# Tuning a nanobody against a HicA-family toxin

The target is a HicA-family addiction module toxin, or possibly one domain of it: MSRLSIVDARTLEKMLLSIGFQKTRQKGSHAFYRHPDGRTTTIPHHPGRDLSRPLIREILKEADLQPDQFHQLLQSL

The starting binder is a 125-residue nanobody: QVQLQESGGGTVQPGGSLKLSCSAAPEIFSRLAVVGWFRQAPGQEREFVAGILLIVDSTYYADSVKGRFTISRDNAMNAVYLQMNSVKAEDTAVYYCAAVTKVGVLTSPDEYDYWGQGTQVTVSS

The predicted pose of the binder on its target:
């Protein structure tokens, strides 16, 4: 799997929550998430639009998720 | 038939240690997303003890066992373990291994599709 699947903000949020992140605040379209171990990331929520691959890649980096883990989690949600 | 196999139960003194094991066939284990341990004392409801989300090795513990119990997995053995340290009389129960292929509420027994037969742990002097 060399290319990340495209997902919307709602799906990526569900994934972050499933691995222990908590939504800490919302400012406009941007939701902020923190994991108890100190990791943080931000997802812009625009209904009806998917996230770009570069943005998904950046969020996965901040969440310390490898592409294979990302795809495995998608299959298990 | 799809089965989780539990082992390691027995009698242990207060303050002692015991290690429980939960295993499955490789083709079943490879599809699991979550493995959890539950326990049930006589006259009580089944309660969550510990869980592991296998994809990212995230672990979760009931407050009553934090710092004393450790959940871990061994992919080579297709197994998940519950290391029970500093055991107390209130840890006496039948311990059940449970598993599911989808991520959900780890603490709810209703979210798990596969269950072991249970193994008795008795903490006594």
């Amino acid at each position: 799997m060399s290319r990340l699947s495209i997902v919307d903000a709602r799906t990526l949020e569900k994934m972050l929550l499933s691995i222990g992140f908590q939504k800490t605040r919302q400012k406009g379209s941007h939701a902020f998430y923190r994991h108890p171990d100190g990791r943080t990331t931000t997802i812009p929520h625009h209904p009806g639009r998917d996230l770009s691959r570069p943005l998904i890649r950046e969020i996965l980096k901040e969440a310390d998720l490898q592409p294979d883990q990302f795809h495995q989690l998608l299959q298990s949600l | 038939q799809v089965q989780l196999q539990e082992s390691g139960g027995g009698t242990v003194q207060p303050g002692g240690s015991l290690k429980l094991s939960c295993s499955a066939a490789p083709e079943i284990f490879s599809r699991l997303a979550v493995v959890g341990w539950f326990r049930q004392a006589p006259g009580q409801e089944r309660e969550f003890v510990a869980g592991i989300l296998l994809i990212v090795d995230s672990t979760y513990y009931a407050d009553s066992v934090k710092g004393r119990f450790t959940i871990s997995r061994d992919n080579a053995m297709n197994a998940v373990y519950l290391q029970m340290n500093s055991v107390k009389a209130e840890d006496t129960a039948v311990y059940y291994c449970a598993a599911v292929t989808k991520v959900g509420v780890l603490t709810s027994p209703d979210e798990y599709d596969y269950w072991g037969q249970g193994t008795q742990v008795t903490v006594s002097s």

The site centres on two helical stretches of the target, one bearing Ser18 and Ile19, the other running from Gln69 to Ser76. Greasy side chains sit among polar groups here, facing the nanobody's CDR2 and CDR3 loops. Numbering is sequential along each chain and follows no antibody scheme.

All structures and outcomes here are computed, and none has been measured at the bench. Each variant is made from, and compared with, the parent sequence, meaning the best design so far. Mutations are always in the binder.

## 1. p.Leu53Asp

Leu53 in CDR2 rests against target Ile19. With aspartate there, the variant ranks worse. The model cannot place it reliably, perhaps because a charge is costly to bury beside isoleucine.

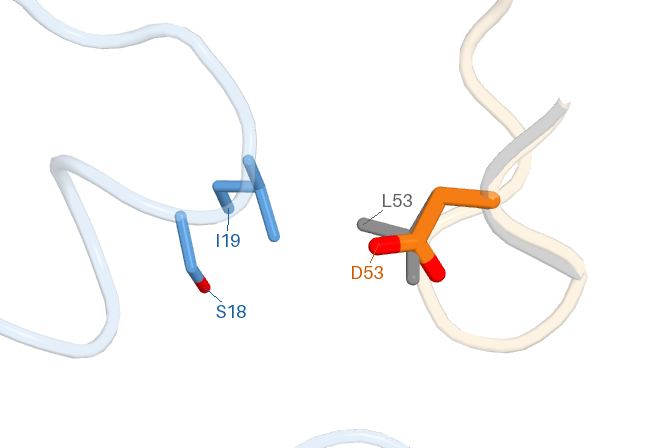
p.Leu53Asp is overlaid on the parent pose near target Ser18 and Ile19, with the old side chain gray, the new one orange and target residues blue. Dashes in these pictures mark polar contacts in a single prediction; the text counts only contacts that most of the models share.

## 2. p.Thr101Gln + p.Lys102Tyr

In CDR3, Thr101 grazes target Ser76, while Lys102 lies against that serine and hydrogen-bonds to the backbone of target Gln75. Predicted affinity is lower, and the binding geometry becomes uncertain. Losing the lysine's contacts may matter, but the mutations cannot be judged separately.

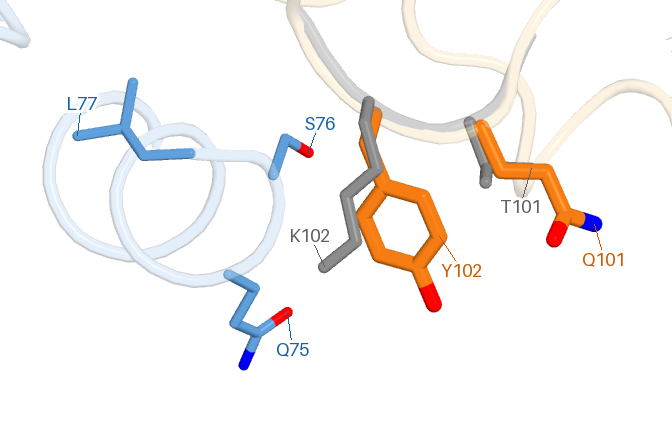
p.Thr101Gln + p.Lys102Tyr is overlaid on the parent pose beside target Gln75, Ser76 and Leu77.

## 3. p.Ser58Lys

Ser58 in CDR2 only brushes target Ile19. The lysine variant ranks worse and has no trustworthy placement. A long, positively charged side chain may suit this edge of the site poorly.

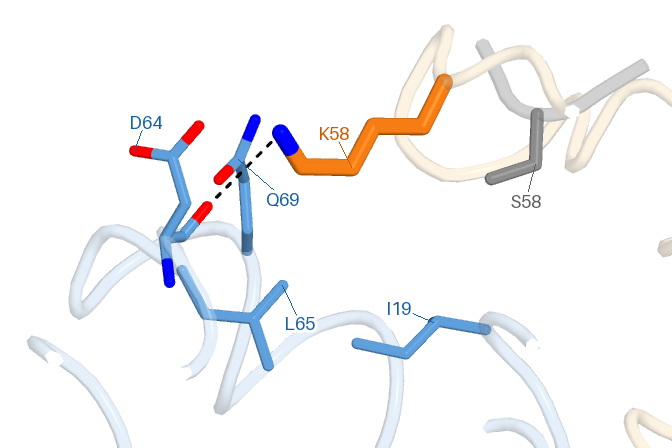
p.Ser58Lys is shown with target Ile19, Asp64, Leu65 and Gln69.

## 4. p.Leu53Asp + p.Ile55Ala

Leu53 covers target Ile19, and its CDR2 neighbour Ile55 nestles against target Gln69, Gln72 and Leu73. Changing both lowers predicted affinity. No dependable complex emerges, plausibly because nonpolar contact with both helices is reduced, though the aspartate was already unfavorable alone.

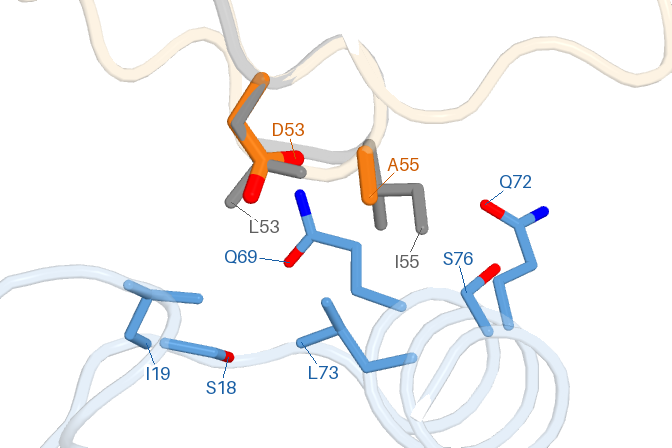
p.Leu53Asp + p.Ile55Ala is overlaid on the parent pose with target Ser18, Ile19, Gln69, Gln72, Leu73 and Ser76.

## 5. p.Ala33Leu

Ala33 in CDR1 makes glancing contact with target Ser76. Leucine ranks worse, so the starting design remains the parent sequence. The new contacts are uncertain; there may be too little room for a larger residue.

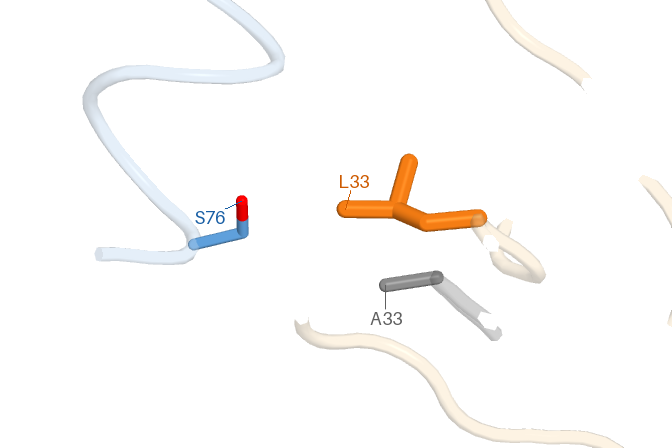
p.Ala33Leu is shown beside target Ser76.

## 6. p.Leu53His + p.Val105Gln

Leu53 touches target Ile19, whereas Val105 in CDR3 has no lasting target contact. This variant ranks far better and becomes the parent sequence.

His53 keeps the Ile19 contact and adds a hydrogen bond to the backbone of target Ser18, while Gln105 settles against target Gly20. Binder Val103 gains contact with target Leu73 and Ser76, as binder Lys102 loses its hold on target Gln75 and Ser76. Histidine can offer both a flat surface and a hydrogen bond without aspartate's negative charge, which may explain its fit. Either mutation, or both, could drive the gain.

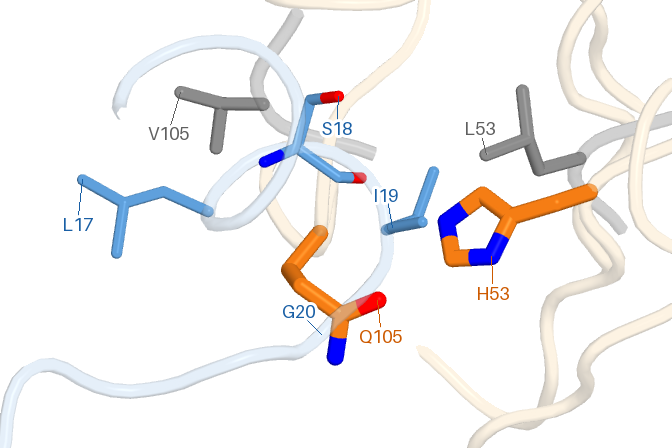
p.Leu53His + p.Val105Gln is shown with target Leu17, Ser18, Ile19 and Gly20.

## 7. p.Ser58Gln

Ser58 still scarcely reaches target Ile19. With glutamine, predicted affinity is lower.

Gln58 hydrogen-bonds to target His35 and the Ile19 backbone, and binder Lys102 regains contact with target Ser76. However, binder Val103 loses its packing against target Leu73 and Ser76, and binder Gln105 leaves target Gly20. In this background, the losses in CDR3 seem to outweigh the new bonds.

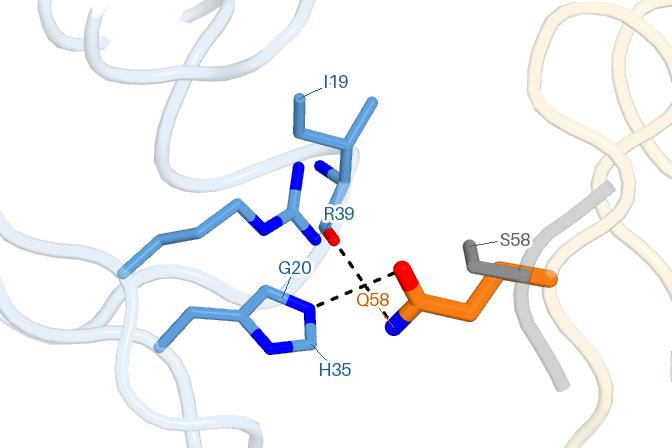
p.Ser58Gln is shown with target Ile19, Gly20, His35 and Arg39.

## 8. p.Ile55Ala + p.Thr101Gln + p.Val103Ser

Ile55 lies against target Gln69, Gln72 and Leu73, with its backbone hydrogen-bonded to Gln69. Thr101 skims target Ser76. Val103 fits among target Ser18, Leu73, Ser76 and Leu77 and shares a backbone hydrogen bond with Ser76.

The variant ranks far worse and cannot be positioned with confidence. Trimming the branched side chains at 55 and 103 probably removes important packing, although no single mutation is isolated.

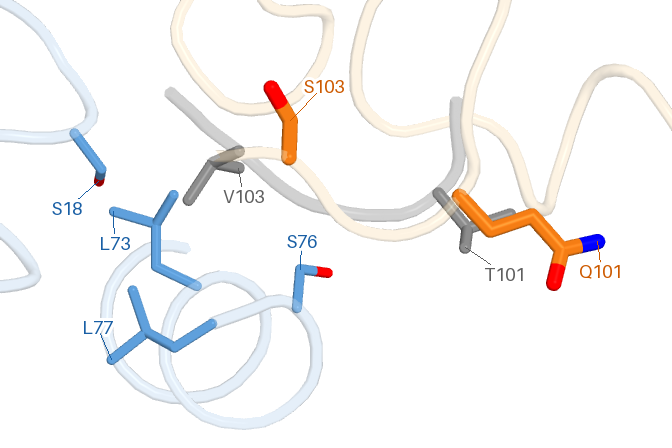
p.Thr101Gln + p.Val103Ser is overlaid on the parent pose with target Ser18, Leu73, Ser76 and Leu77.

## 9. p.Ile55Leu + p.Gly104Leu

Ile55 sits on the target helix around Gln72, and Gly104 in CDR3 bonds backbone to backbone with target Ser18. Predicted affinity is far lower, with no reliable arrangement of the complex. Leucine at 104 might obstruct the close backbone approach, and altered branching at 55 could also spoil the fit.

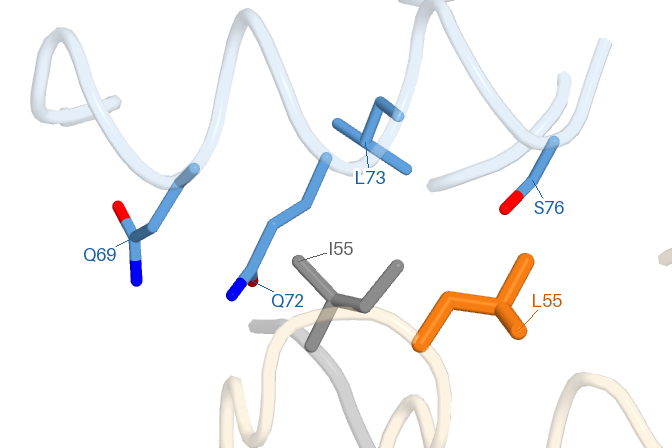
p.Ile55Leu is shown with target Gln69, Gln72, Leu73 and Ser76.

## 10. p.Ile28Val + p.His53Leu + p.Gln105Val

Ile28 in CDR1 has no persistent target contact. His53 engages target Ser18 and Ile19, and Gln105 meets target Gly20. Together the mutations rank far worse.

Leu53 retains only the Ile19 contact, Val105 disengages, and binder Val103 loses its packing against target Leu73 and Ser76. This largely undoes variant 6, supporting the value of the His53 and Gln105 pair, though Val28 may contribute.

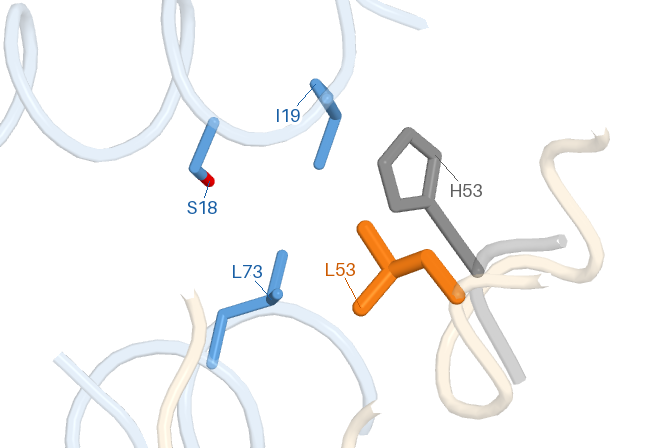
p.His53Leu is shown with target Ser18, Ile19 and Leu73.

## 11. p.Ile55Phe

Here Ile55, which contacts target Gln69, Gln72 and Leu73, changes alone. Phenylalanine gives far lower predicted affinity and an unresolved binding mode. Both residues are hydrophobic, so size and shape probably matter at this position.

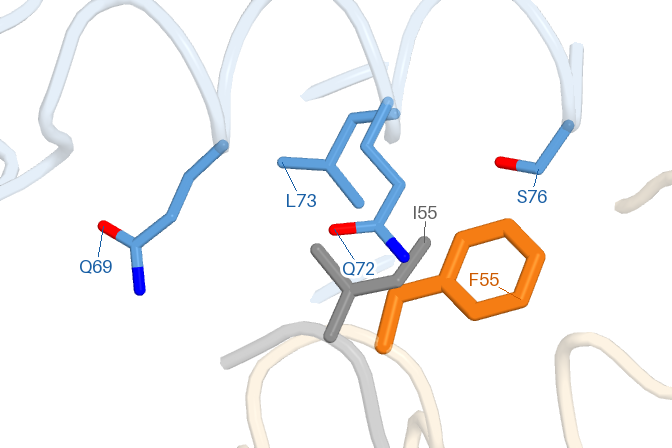
p.Ile55Phe is shown with target Gln69, Gln72, Leu73 and Ser76.

## 12. p.Val56Ala + p.Lys102Arg

Val56 in CDR2 leans on target Ile19, while Lys102 only grazes target Ser76. The pair ranks far worse and yields no convincing complex. Alanine may leave Ile19 less well covered, but an effect of arginine cannot be excluded.

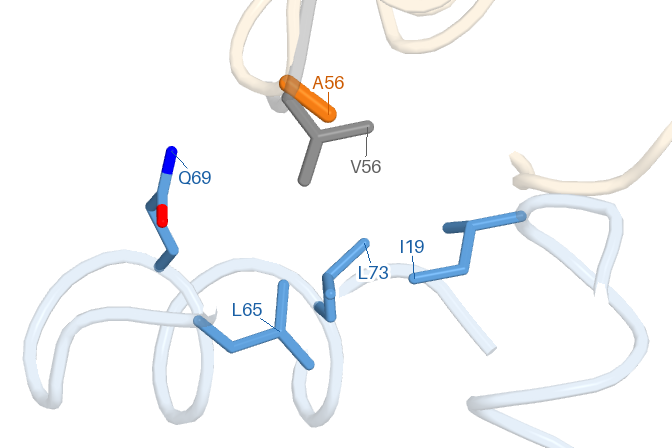
p.Val56Ala is overlaid on the parent pose with target Ile19, Leu65, Gln69 and Leu73.

## 13. p.Ile28Thr

Ile28 makes no consistent contact with the target. The threonine variant ranks far worse, and its placement is uncertain. The interface contacts do not explain this result.

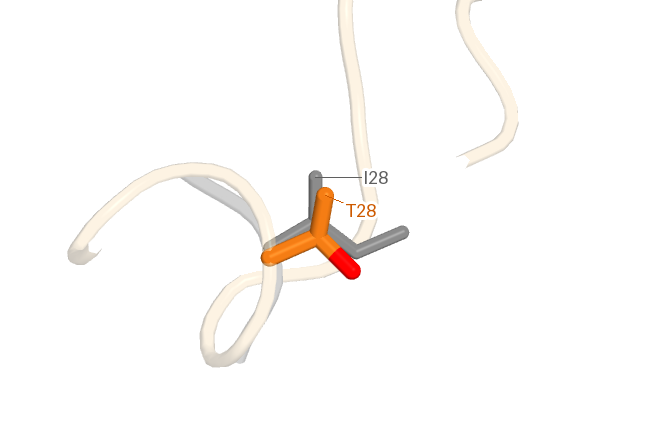
p.Ile28Thr is shown with no target residue close enough to draw.

## 14. p.Arg31Ser + p.Ser58Gln + p.Val103Thr

Arg31 in CDR1 has no stable target partner, Ser58 brushes target Ile19, and Val103 sits among target Ser18, Leu73, Ser76 and Leu77. Predicted affinity is higher, and all three mutations enter the parent sequence.

Ser31 remains unengaged. Gln58 again hydrogen-bonds to target His35 and the Ile19 backbone. Thr103 no longer rests on Leu73, but keeps the other contacts and adds a hydrogen bond to Ser18. Threonine resembles valine in shape while supplying a hydroxyl, which may suit this partly polar spot. Since Gln58 alone ranked worse, its companions probably tip the balance, though their shares are unknown.

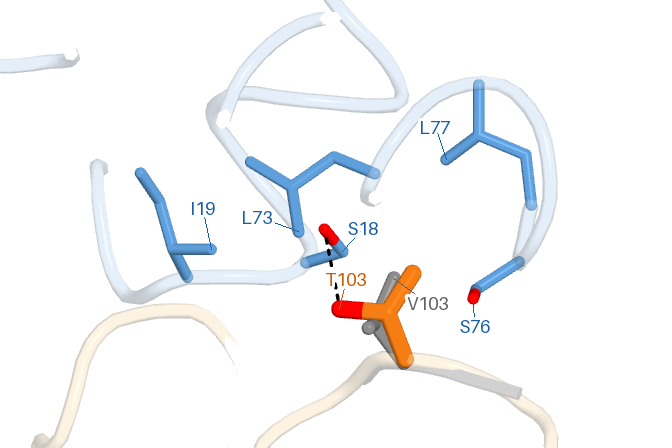
p.Val103Thr is shown with target Ser18, Ile19, Leu73, Ser76 and Leu77.

## 15. p.Leu106Pro

Leu106 in CDR3 has no sustained contact with the target. Proline ranks better and is carried forward. It too stays out of the interface, but neighbouring Gln105 gains a hydrogen bond to the backbone of target Gly20. Proline restricts backbone motion and may hold the loop in a favorable shape.

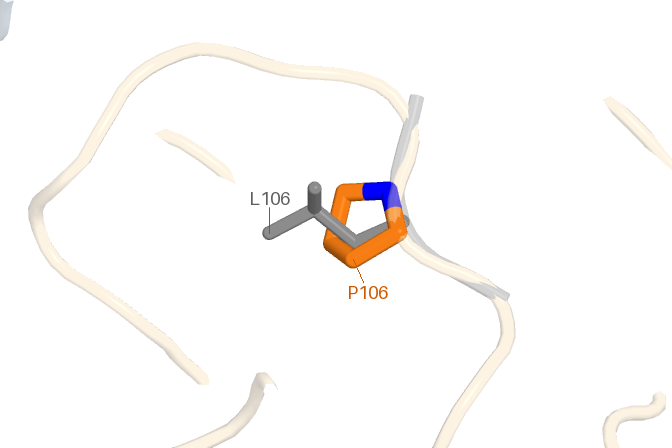
p.Leu106Pro is shown with no target residue near enough to draw.

## 16. p.Ile28Thr

In the current parent sequence, Ile28 still lacks a regular target partner. Predicted affinity is about the same with threonine, and the mutation is not kept. Thr28 forms no lasting contact either. The contrast with variant 13 suggests that its effect depends on the surrounding sequence.

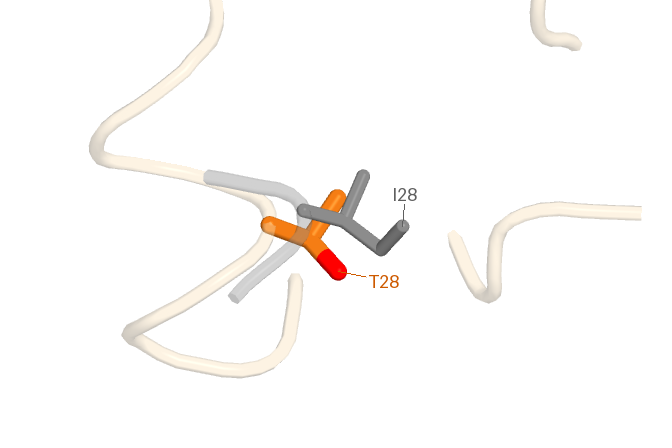
p.Ile28Thr is shown with no target residue in drawing range.

## What this target wants

The best design is variant 15, which ranks far better than the start and has a confidently predicted interface. It carries p.Arg31Ser + p.Leu53His + p.Ser58Gln + p.Val103Thr + p.Val105Gln + p.Leu106Pro.

Its sequence is: QVQLQESGGGTVQPGGSLKLSCSAAPEIFSSLAVVGWFRQAPGQEREFVAGIHLIVDQTYYADSVKGRFTISRDNAMNAVYLQMNSVKAEDTAVYYCAAVTKTGQPTSPDEYDYWGQGTQVTVSS

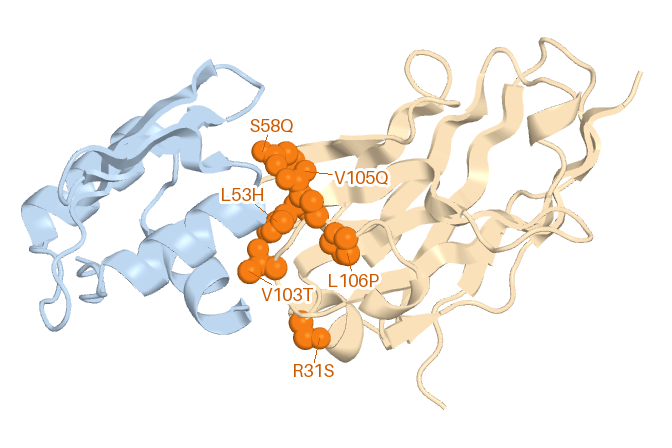
The final complex shows the target in pale blue and the binder in pale orange, with side chains that differ from the start as orange spheres.

The predictions favor snug packing around target Ile19 and Leu73, bordered by uncharged hydrogen-bonding groups. In CDR2, His53 and Val56 cover Ile19, although the histidine's earlier bond to target Ser18 is not seen in the final interface. Isoleucine is preferred at 55, against target Gln69, Gln72 and Leu73. Gln58 reaches target His35 and the Ile19 backbone, but is favored only alongside other mutations.

In CDR3, the predictions favor a small branched residue at 103, with threonine engaging target Ser18, Ser76 and Leu77. Gly104 and Gln105 bond to the target backbone at Ser18 and Gly20, respectively, and Pro106 may steady them.

The same predictions argue against aspartate at binder position 53, lysine at 58, and extra bulk at 33 or 55. Shrinking residues 55, 56 or 103, or enlarging Gly104, also looks risky, though that evidence comes only from combined mutations.